# Side-chain swaps in a minibinder for a ketoreductase domain

The binder covers a surface of helices, strands and loops on the ketoreductase domain of highly reducing polyketide synthase 2 from *Gibberella zeae*. All structures and outcomes here are model predictions, not experimental findings.

Target: STYLVAGGSGGLGRAIIRWMADSGAKHLIIPSRSGAISEAASQLVAELTSHGVNIVAPKCDVSVREDVAVMLEECSHTMPPIKGCINAAMVLQDAIFQSNMTFQQWDLTIRSKVDTSKNLHELLPKDLDFSILLSSLAGVVGQMASANYAGGCAYQDALAKHRRMHGQSALSLDIGWMS

Starting binder, 63 residues: PKTLDQALTDYIDAIKNGDSTRVIRRRQAEYIRGLQREVEEKGLTQEDLDDIIIRMIVEYFMH

Predicted structure:
Amino acid sequence: STYLVAGGSGGLGRAIIRWMADSGAKHLIIPSRSGAISEAASQLVAELTSHGVNIVAPKCDVSVREDVAVMLEECSHTMPPIKGCINAAMVLQDAIFQSNMTFQQWDLTIRSKVDTSKNLHELLPKDLDFSILLSSLAGVVGQMASANYAGGCAYQDALAKHRRMHGQSALSLDIGWMS
Amino acid sequence: PKTLDQALTDYIDAIKNGDSTRVIRRRQAEYIRGLQREVEEKGLTQEDLDDIIIRMIVEYFMH
Repeated sequence: STYLVAGGSGGLGRAIIRWMADSGAKHLIIPSRSGAISEAASQLVAELTSHGVNIVAPKCDVSVREDVAVMLEECSHTMPPIKGCINAAMVLQDAIFQSNMTFQQWDLTIRSKVDTSKNLHELLPKDLDFSILLSSLAGVVGQMASANYAGGCAYQDALAKHRRMHGQSALSLDIGWMS
Repeated sequence: PKTLDQALTDYIDAIKNGDSTRVIRRRQAEYIRGLQREVEEKGLTQEDLDDIIIRMIVEYFMH
């Protein structure tokens, strides 16, 4: 089976990828907007590849529906079916950055992350073994307490509930970091 | 008061048991408060939080 990790080049994403590979995952997709992943992620990919894990890092902006559709079509030719998804895209790994943003810039950022969750829900196979949406509560982040961020996290919670009500796998897991 | 470890376990268990939304939200709030307390008292790093997140994922799938 193939597993997709959105946000996989960040610190949390790398930890998730390592855990999945250690648990027996042989095929991983870690999309990134530029197709270029961090030096740390490249080192991890090289390490896991040397142990027989097939990891692809396609150029794909997961907030853009067509990018996701193209990526999924291309991967379907070279990889087993996707059976799981971990979406770490809502996790704000650089929390101190947000204190300098205008409301409009912040609003666009949050909408982009909501769009990612929507695109993955609509375009990934409906028979996933798991779909984990990682989010955080604005109260835990403290400095990121805005209605837009709380609304995006609530969207992911509601989406997970919607999927479970329709017999699809889903977990929205509130992780609470961004002090 | 609950430890962070117990609050994490209780939160994941409530989800896996299919407890009511009200119970799940209560366990989540307990976990979040415990996490905030640990961050404030111990100054947890991002690596520490990543380890906690991996543990939550593992507990959800590996039990």

Each step swaps binder residues in the current lead, the best design so far, and is compared with it.

## Step 1: Ile32 to Lys, Leu49 to Val

What follows from adding charge to helix 2 and trimming helix 3?

Result: The modelled interface improves greatly, and this becomes the current lead. The start has no reliable placement. Now Lys32 forms a salt bridge with the target's Asp174 and a hydrogen bond to its Gly176 backbone, while Val49 meets its Trp177. Either swap could be responsible.

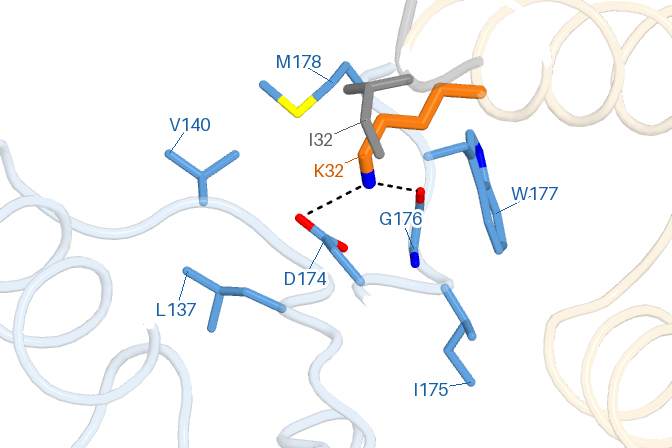
Ile32 to Lys near target Asp174 and Gly176, with the old side chain gray, the new orange and the target blue. Only one of the repeated predictions is pictured each time, with dashes for its possible hydrogen bonds; the text goes by what most predictions agree on, which may be fewer bonds.

## Step 2: Ile15 to Val, Gln36 to Glu

How do a shorter side chain on helix 1 and an acid on helix 2 fare?

Result: Computed binding holds level, and the lead stays. Val15 keeps target Leu171 and adds Leu173, while Glu36 rests against target Trp177 as glutamine did.

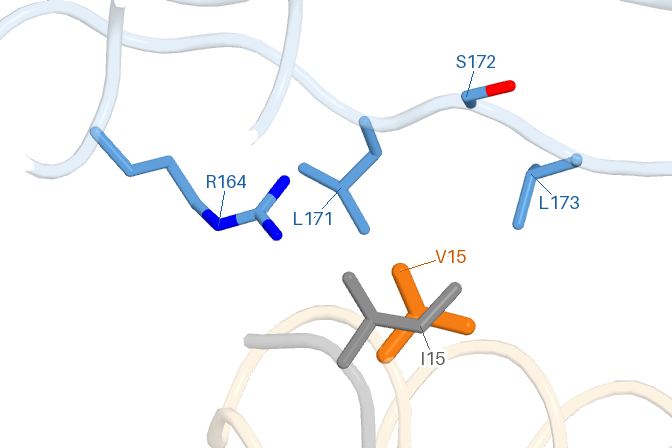
Ile15 to Val near target Leu171 and Leu173.

## Step 3: Gln36 to Val, Gln46 to Leu

What if these glutamines, on helices 2 and 3, become hydrophobic?

Result: Computed binding goes down sharply. Both glutamines lay against target Trp177, with Gln46 also reaching target Gln93. The variant cannot be placed reliably, so polarity may matter here.

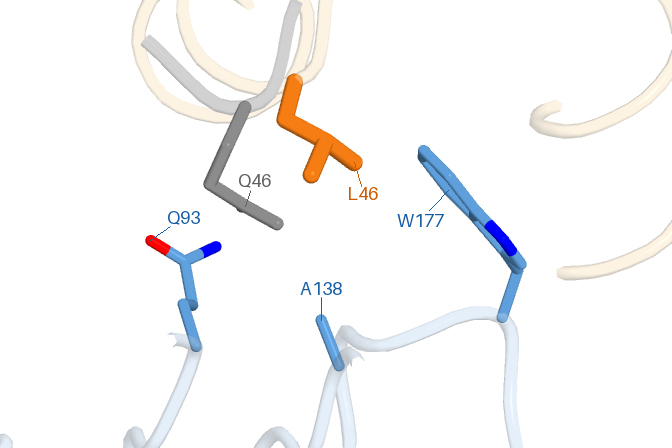
Gln46 to Leu near target Gln93 and Trp177.

## Step 4: Ile12 to Met, Asp51 to Ser

What do flexible methionine on helix 1 and small serine on helix 3 do?

Result: The modelled interface deteriorates badly, leaving the pose uncertain. Ile12 had touched target Leu171 and Leu173, and Asp51 had hydrogen-bonded to target Trp19. Disturbing either patch might explain it.

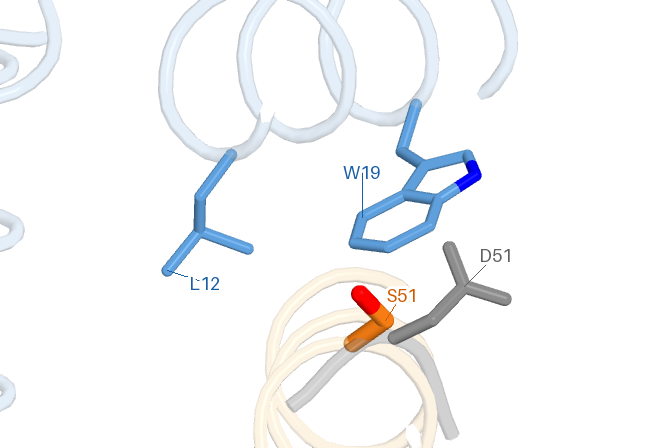
Asp51 to Ser near target Leu12 and Trp19, with the old binder overlaid on the new pose.

## Step 5: Tyr11 to Glu, Ile15 to Leu, Met62 to Leu

How do two swaps on helix 1 combine with one ending helix 3?

Result: Computed binding drops steeply, with no dependable pose. Tyr11 had contacted target Leu173 and the Asp174 backbone, Ile15 target Leu171, and Met62 a patch including target Tyr3, Met20 and Phe130. Glutamate may suit the hydrophobic Leu173 poorly.

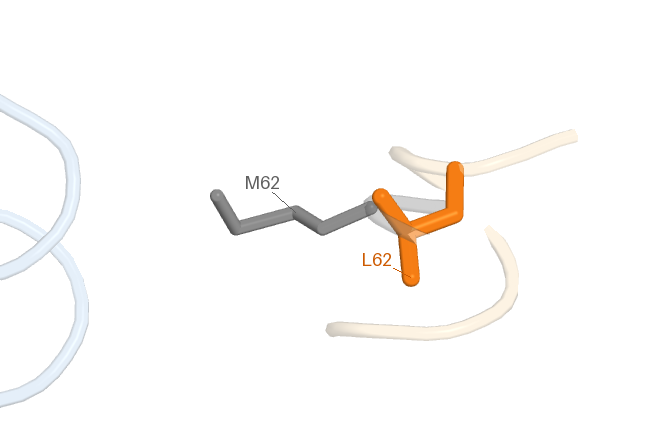
Met62 to Leu, with the old binder overlaid on the new pose.

## Step 6: Arg55 to Val, Phe61 to Ile

What happens when helix 3 takes two beta-branched residues?

Result: The modelled interface deteriorates severely, and placement becomes unreliable. Arg55 had lain against target Trp19, and Phe61 against target Phe130, Ile132 and Leu171. The replacements have less reach and may strain the helix.

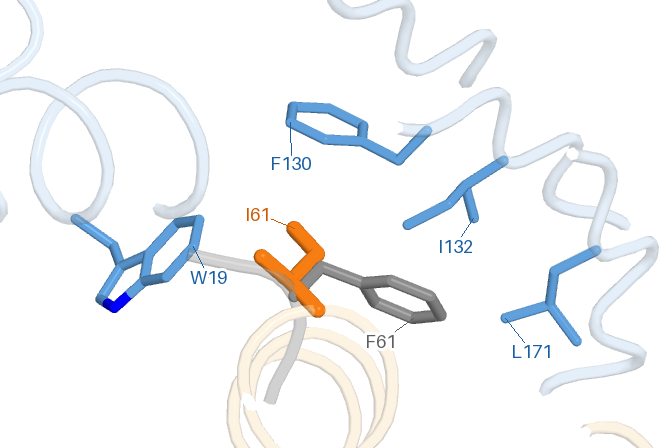
Phe61 to Ile near target Phe130, Ile132 and Leu171.

## Step 7: Tyr31 to Asn, Val58 to Ser

What comes of small polar residues on helices 2 and 3?

Result: Computed binding goes far down. The pose shifts, position 31 loses its packing and backbone hydrogen bond with target Ile175, and position 58 keeps target Trp19 but loses Met20. Reduced hydrophobic cover is a plausible cause.

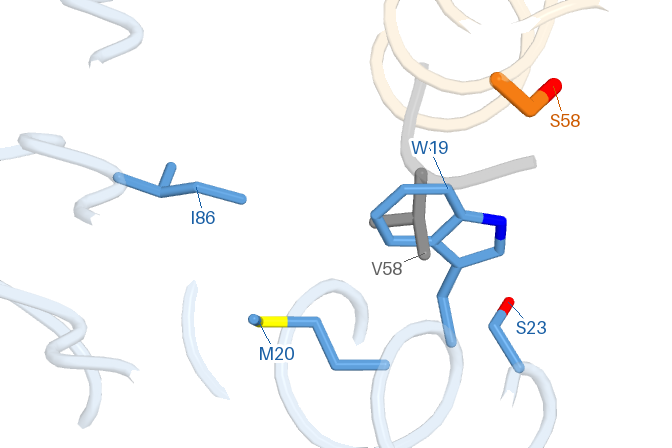
Val58 to Ser near target Trp19 and Met20.

## Step 8: Leu35 to Asn, Asp50 to Tyr, Phe61 to Leu

How does this trio across helices 2 and 3 fare?

Result: The modelled interface deteriorates greatly, and no trustworthy pose remains. Leu35 had covered target Trp177, Asp50 had hydrogen-bonded to target Gln93 and the Leu12 backbone, and Phe61 had covered hydrophobic strand residues. The three effects cannot be separated.

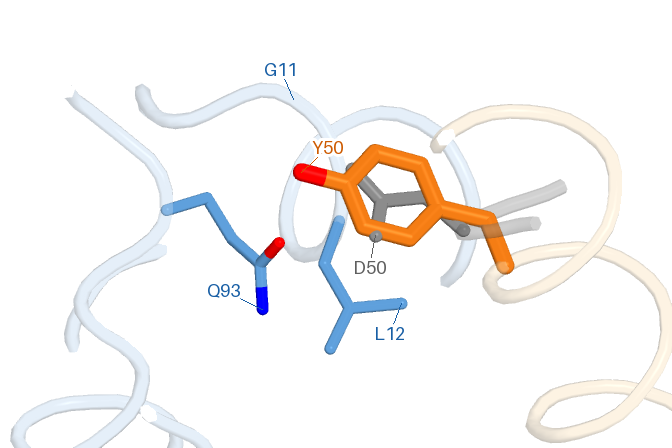
Asp50 to Tyr near target Gly11, Leu12 and Gln93.

## Step 9: Ile15 to Trp, Lys32 to Tyr, Asp51 to Tyr

What does a new aromatic residue on each helix do?

Result: Computed binding barely moves, so the lead stands. Trp15 reaches beyond target Leu171 to Ala160, Lys161 and Arg164. Tyr32 trades the salt bridge with target Asp174 for a hydrogen bond, and Tyr51 still touches target Trp19. Losses at binder Gln36 and Gln46 may offset the gains.

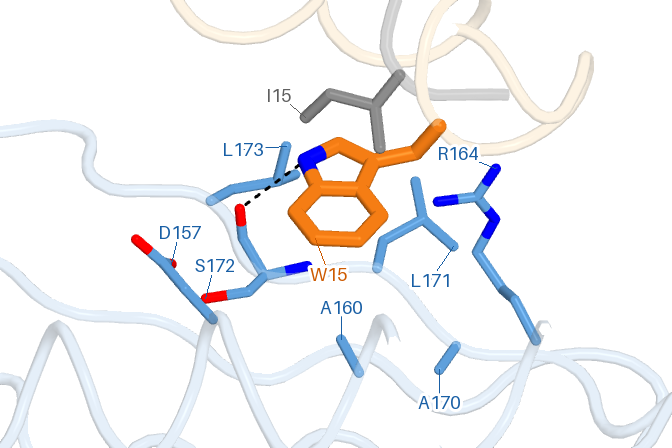
Ile15 to Trp near target Ala160, Arg164 and Leu171.

## Step 10: Ile12 to Val, Ile54 to Ala

What if isoleucines on helices 1 and 3 shrink?

Result: Computed binding goes up, and both swaps carry forward. Val12 keeps target Leu173, and Ala54 keeps target Ala15 and Ile16. Nearby, Ile53, Ile57 and Val58 gain the target's Leu12, Leu134 and Ile16 respectively, suggesting that helix 3 settles closer.

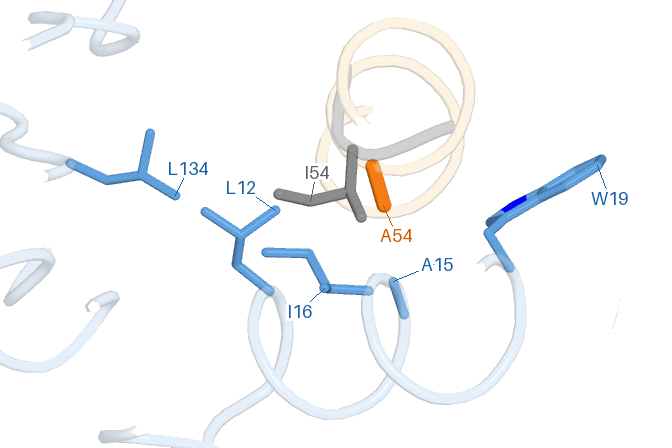
Ile54 to Ala near target Leu12, Ala15 and Ile16.

## Step 11: Tyr31 to Phe, Asp51 to Asn

What follows when helix 2 sheds a hydroxyl and helix 3 a charge?

Result: The modelled interface deteriorates. Phe31 still touches target Ile175 but cannot hydrogen-bond to its backbone. Asn51 retains a hydrogen bond to target Trp19 but loses the packing. Either loss could matter.

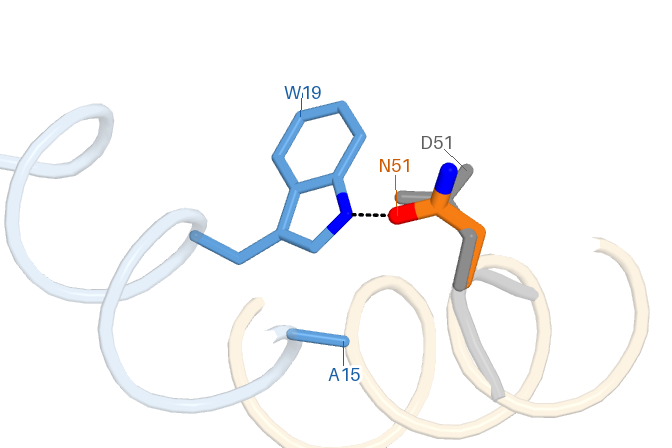
Asp51 to Asn near target Ala15 and Trp19.

## Step 12: Tyr31 to Leu, Ala54 to Thr

How do removing a ring from helix 2 and adding a branch to helix 3 play out?

Result: Computed binding falls heavily, and the pose becomes doubtful. Leucine lacks the hydroxyl that bonded to target Ile175, and threonine may fit poorly against target Ala15 and Ile16. Size alone seems insufficient, since an earlier lead accommodated Ile54.

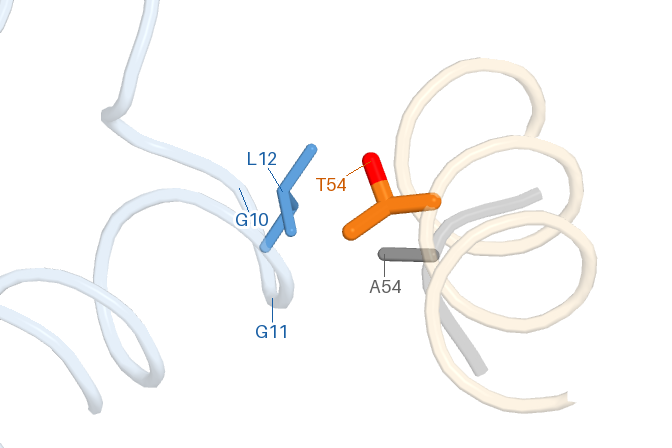
Ala54 to Thr near target Gly11 and Leu12, with the old binder overlaid on the new pose.

## Step 13: Val12 to Ala, Lys32 to Val, Phe61 to Ala

What if every helix gets a smaller side chain?

Result: The modelled interface is comparable, and the lead is kept. Ala12 exchanges target Leu173 for Leu171, Val32 forfeits the salt bridge, and Ala61 retains only target Phe130. Binder Ile57 and Tyr60 may compensate by reaching target Ile132 and Leu171.

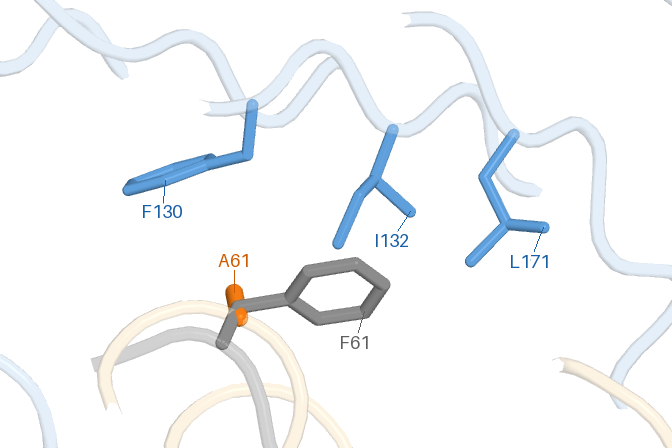
Phe61 to Ala near target Phe130, Ile132 and Leu171.

## Step 14: Gln28 to Tyr, Phe61 to Ala

What happens when helix 2 gains a ring and helix 3 loses one?

Result: Computed binding goes down. Gln28 only grazed target Asp174, whereas Tyr28 lies against it and Lys32 loses its salt bridge there. Ala61 again keeps only target Phe130. Step 13 tolerates both losses, so the contacts leave this partly unexplained.

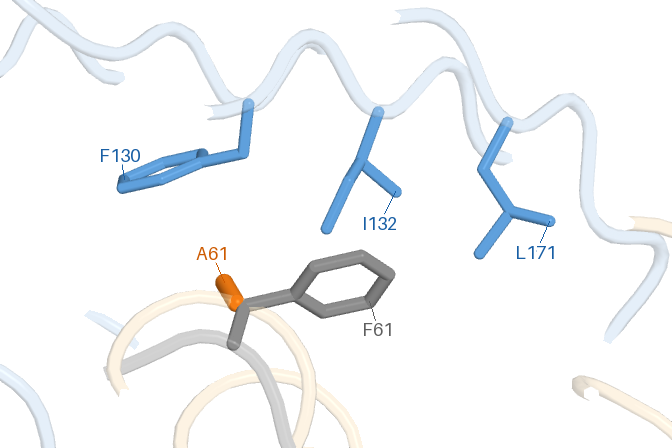
Phe61 to Ala beside target Phe130, Ile132 and Leu171.

## Step 15: Ile15 to Lys, Ala54 to Gly, His63 to Asn

What do a charge on helix 1, glycine in helix 3 and a new terminal residue bring?

Result: The modelled interface improves slightly, giving a new current lead. Position 15 leaves target Leu171 for a salt bridge with target Asp157 and hydrogen bonds with Ser172, a possible source of the gain. Gly54 and Asn63 only brush the target.

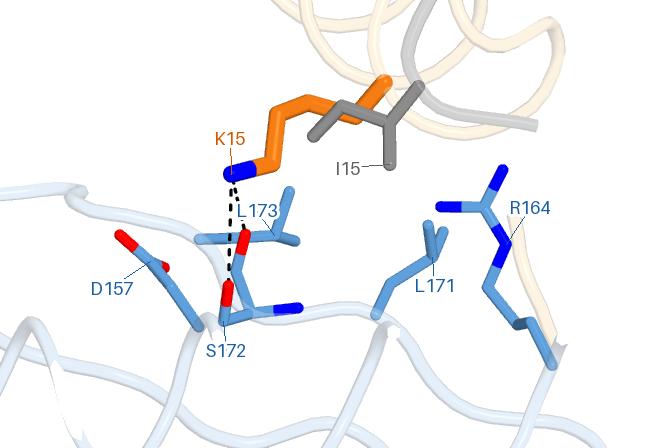
Ile15 to Lys near target Asp157 and Ser172.

## Step 16: Val12 to Ala, Phe61 to Ala

How does this lead respond to alanines on helices 1 and 3?

Result: Computed binding is essentially unchanged, and neither swap is kept. Ala12 still meets target Leu173. Ala61 holds only target Phe130, but binder Tyr60 again reaches target Leu171, perhaps standing in.

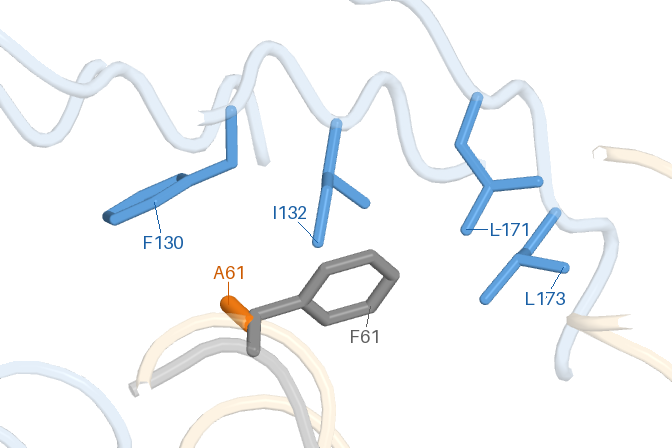
Phe61 to Ala near target Phe130, Leu171 and Leu173.

## Step 17: Lys15 to Val, Gln46 to Asn, Asp51 to Tyr

What if helices 1 and 3 each lose a charge and an amide shortens?

Result: The modelled interface holds steady, and the lead remains. Val15 replaces lysine's polar bonds with packing against target Leu171 and Leu173, apparently a fair exchange. Asn46 meets target Trp177, and Tyr51 stays on target Trp19.

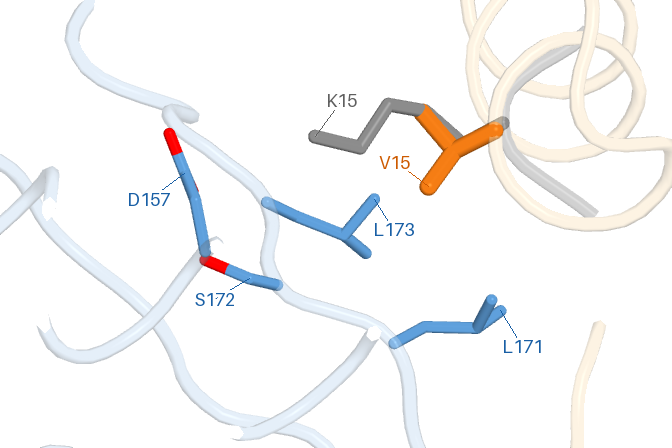
Lys15 to Val near target Asp157, Leu171 and Leu173.

## Step 18: Lys16 to Ala, Gly54 to Ala

What comes of shortening a helix 1 residue and restoring a methyl to helix 3?

Result: Computed binding stays about the same, leaving the lead in place. Ala16 keeps target Leu171 but loses the bond to Arg164, while Ala54 regains target Ala15 and Ile16.

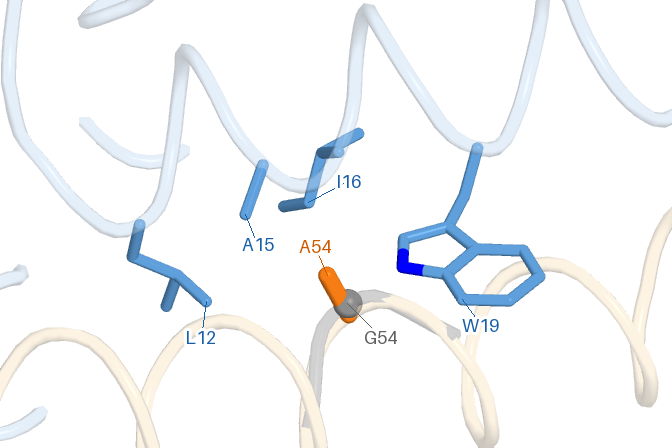
Gly54 to Ala near target Ala15 and Ile16.

## Step 19: Tyr31 to Phe, Lys32 to Val

How does helix 2 fare with two nonpolar neighbours?

Result: The modelled interface deteriorates. Phe31 still touches target Ile175, and Val32 meets target Leu137 and Trp177, but the salt bridge and both hydrogen bonds to the loop's backbone disappear. Together with step 11, this suggests that the Tyr31 hydroxyl matters.

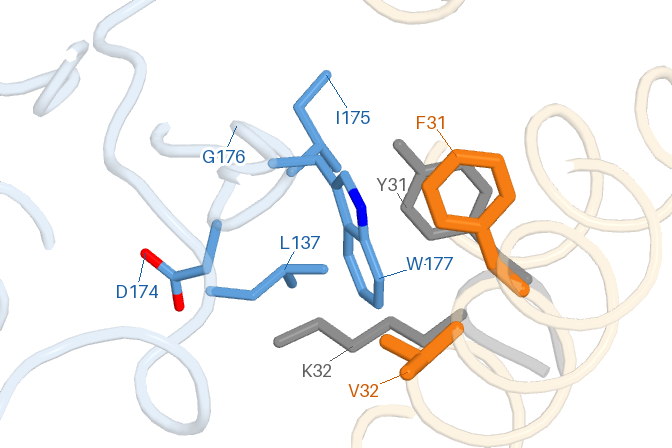
Tyr31 to Phe and Lys32 to Val near target Asp174, Ile175 and Trp177.

## The overall best

The step 15 design ranks highest, with a confidently modelled interface far better than the start's. It carries Val12, Lys15, Lys32, Val49, Gly54 and Asn63.

Final binder: PKTLDQALTDYVDAKKNGDSTRVIRRRQAEYKRGLQREVEEKGLTQEDVDDIIGRMIVEYFMN

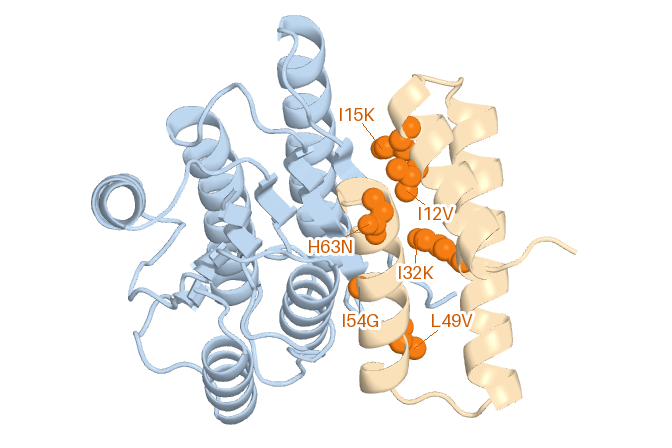
The final complex, with the target pale blue, the binder pale orange and side chains that differ from the start as orange spheres.

## What this target wants

Along the target's Asp174 to Trp177, the predictions favor a binder that combines hydrogen bonding, from Tyr11, Tyr31 and Lys32, with hydrophobic cover, from Leu35, Val39 and Val49. Against the target helix bearing Leu12 and Trp19, they favor glycine or alanine at binder position 54, flanked by polar Asp50 and Asp51, long Arg55, and hydrophobic Ile53, Val58 and Met62. Binder position 15 accepts lysine or hydrophobic alternatives, and Phe61 can sometimes give way to alanine.

The predictions argue against replacing Tyr31, making positions 35 or 58 polar, putting an acid at 11, or making both 36 and 46 hydrophobic. Each warning rests on combined swaps, so no single residue is proven responsible.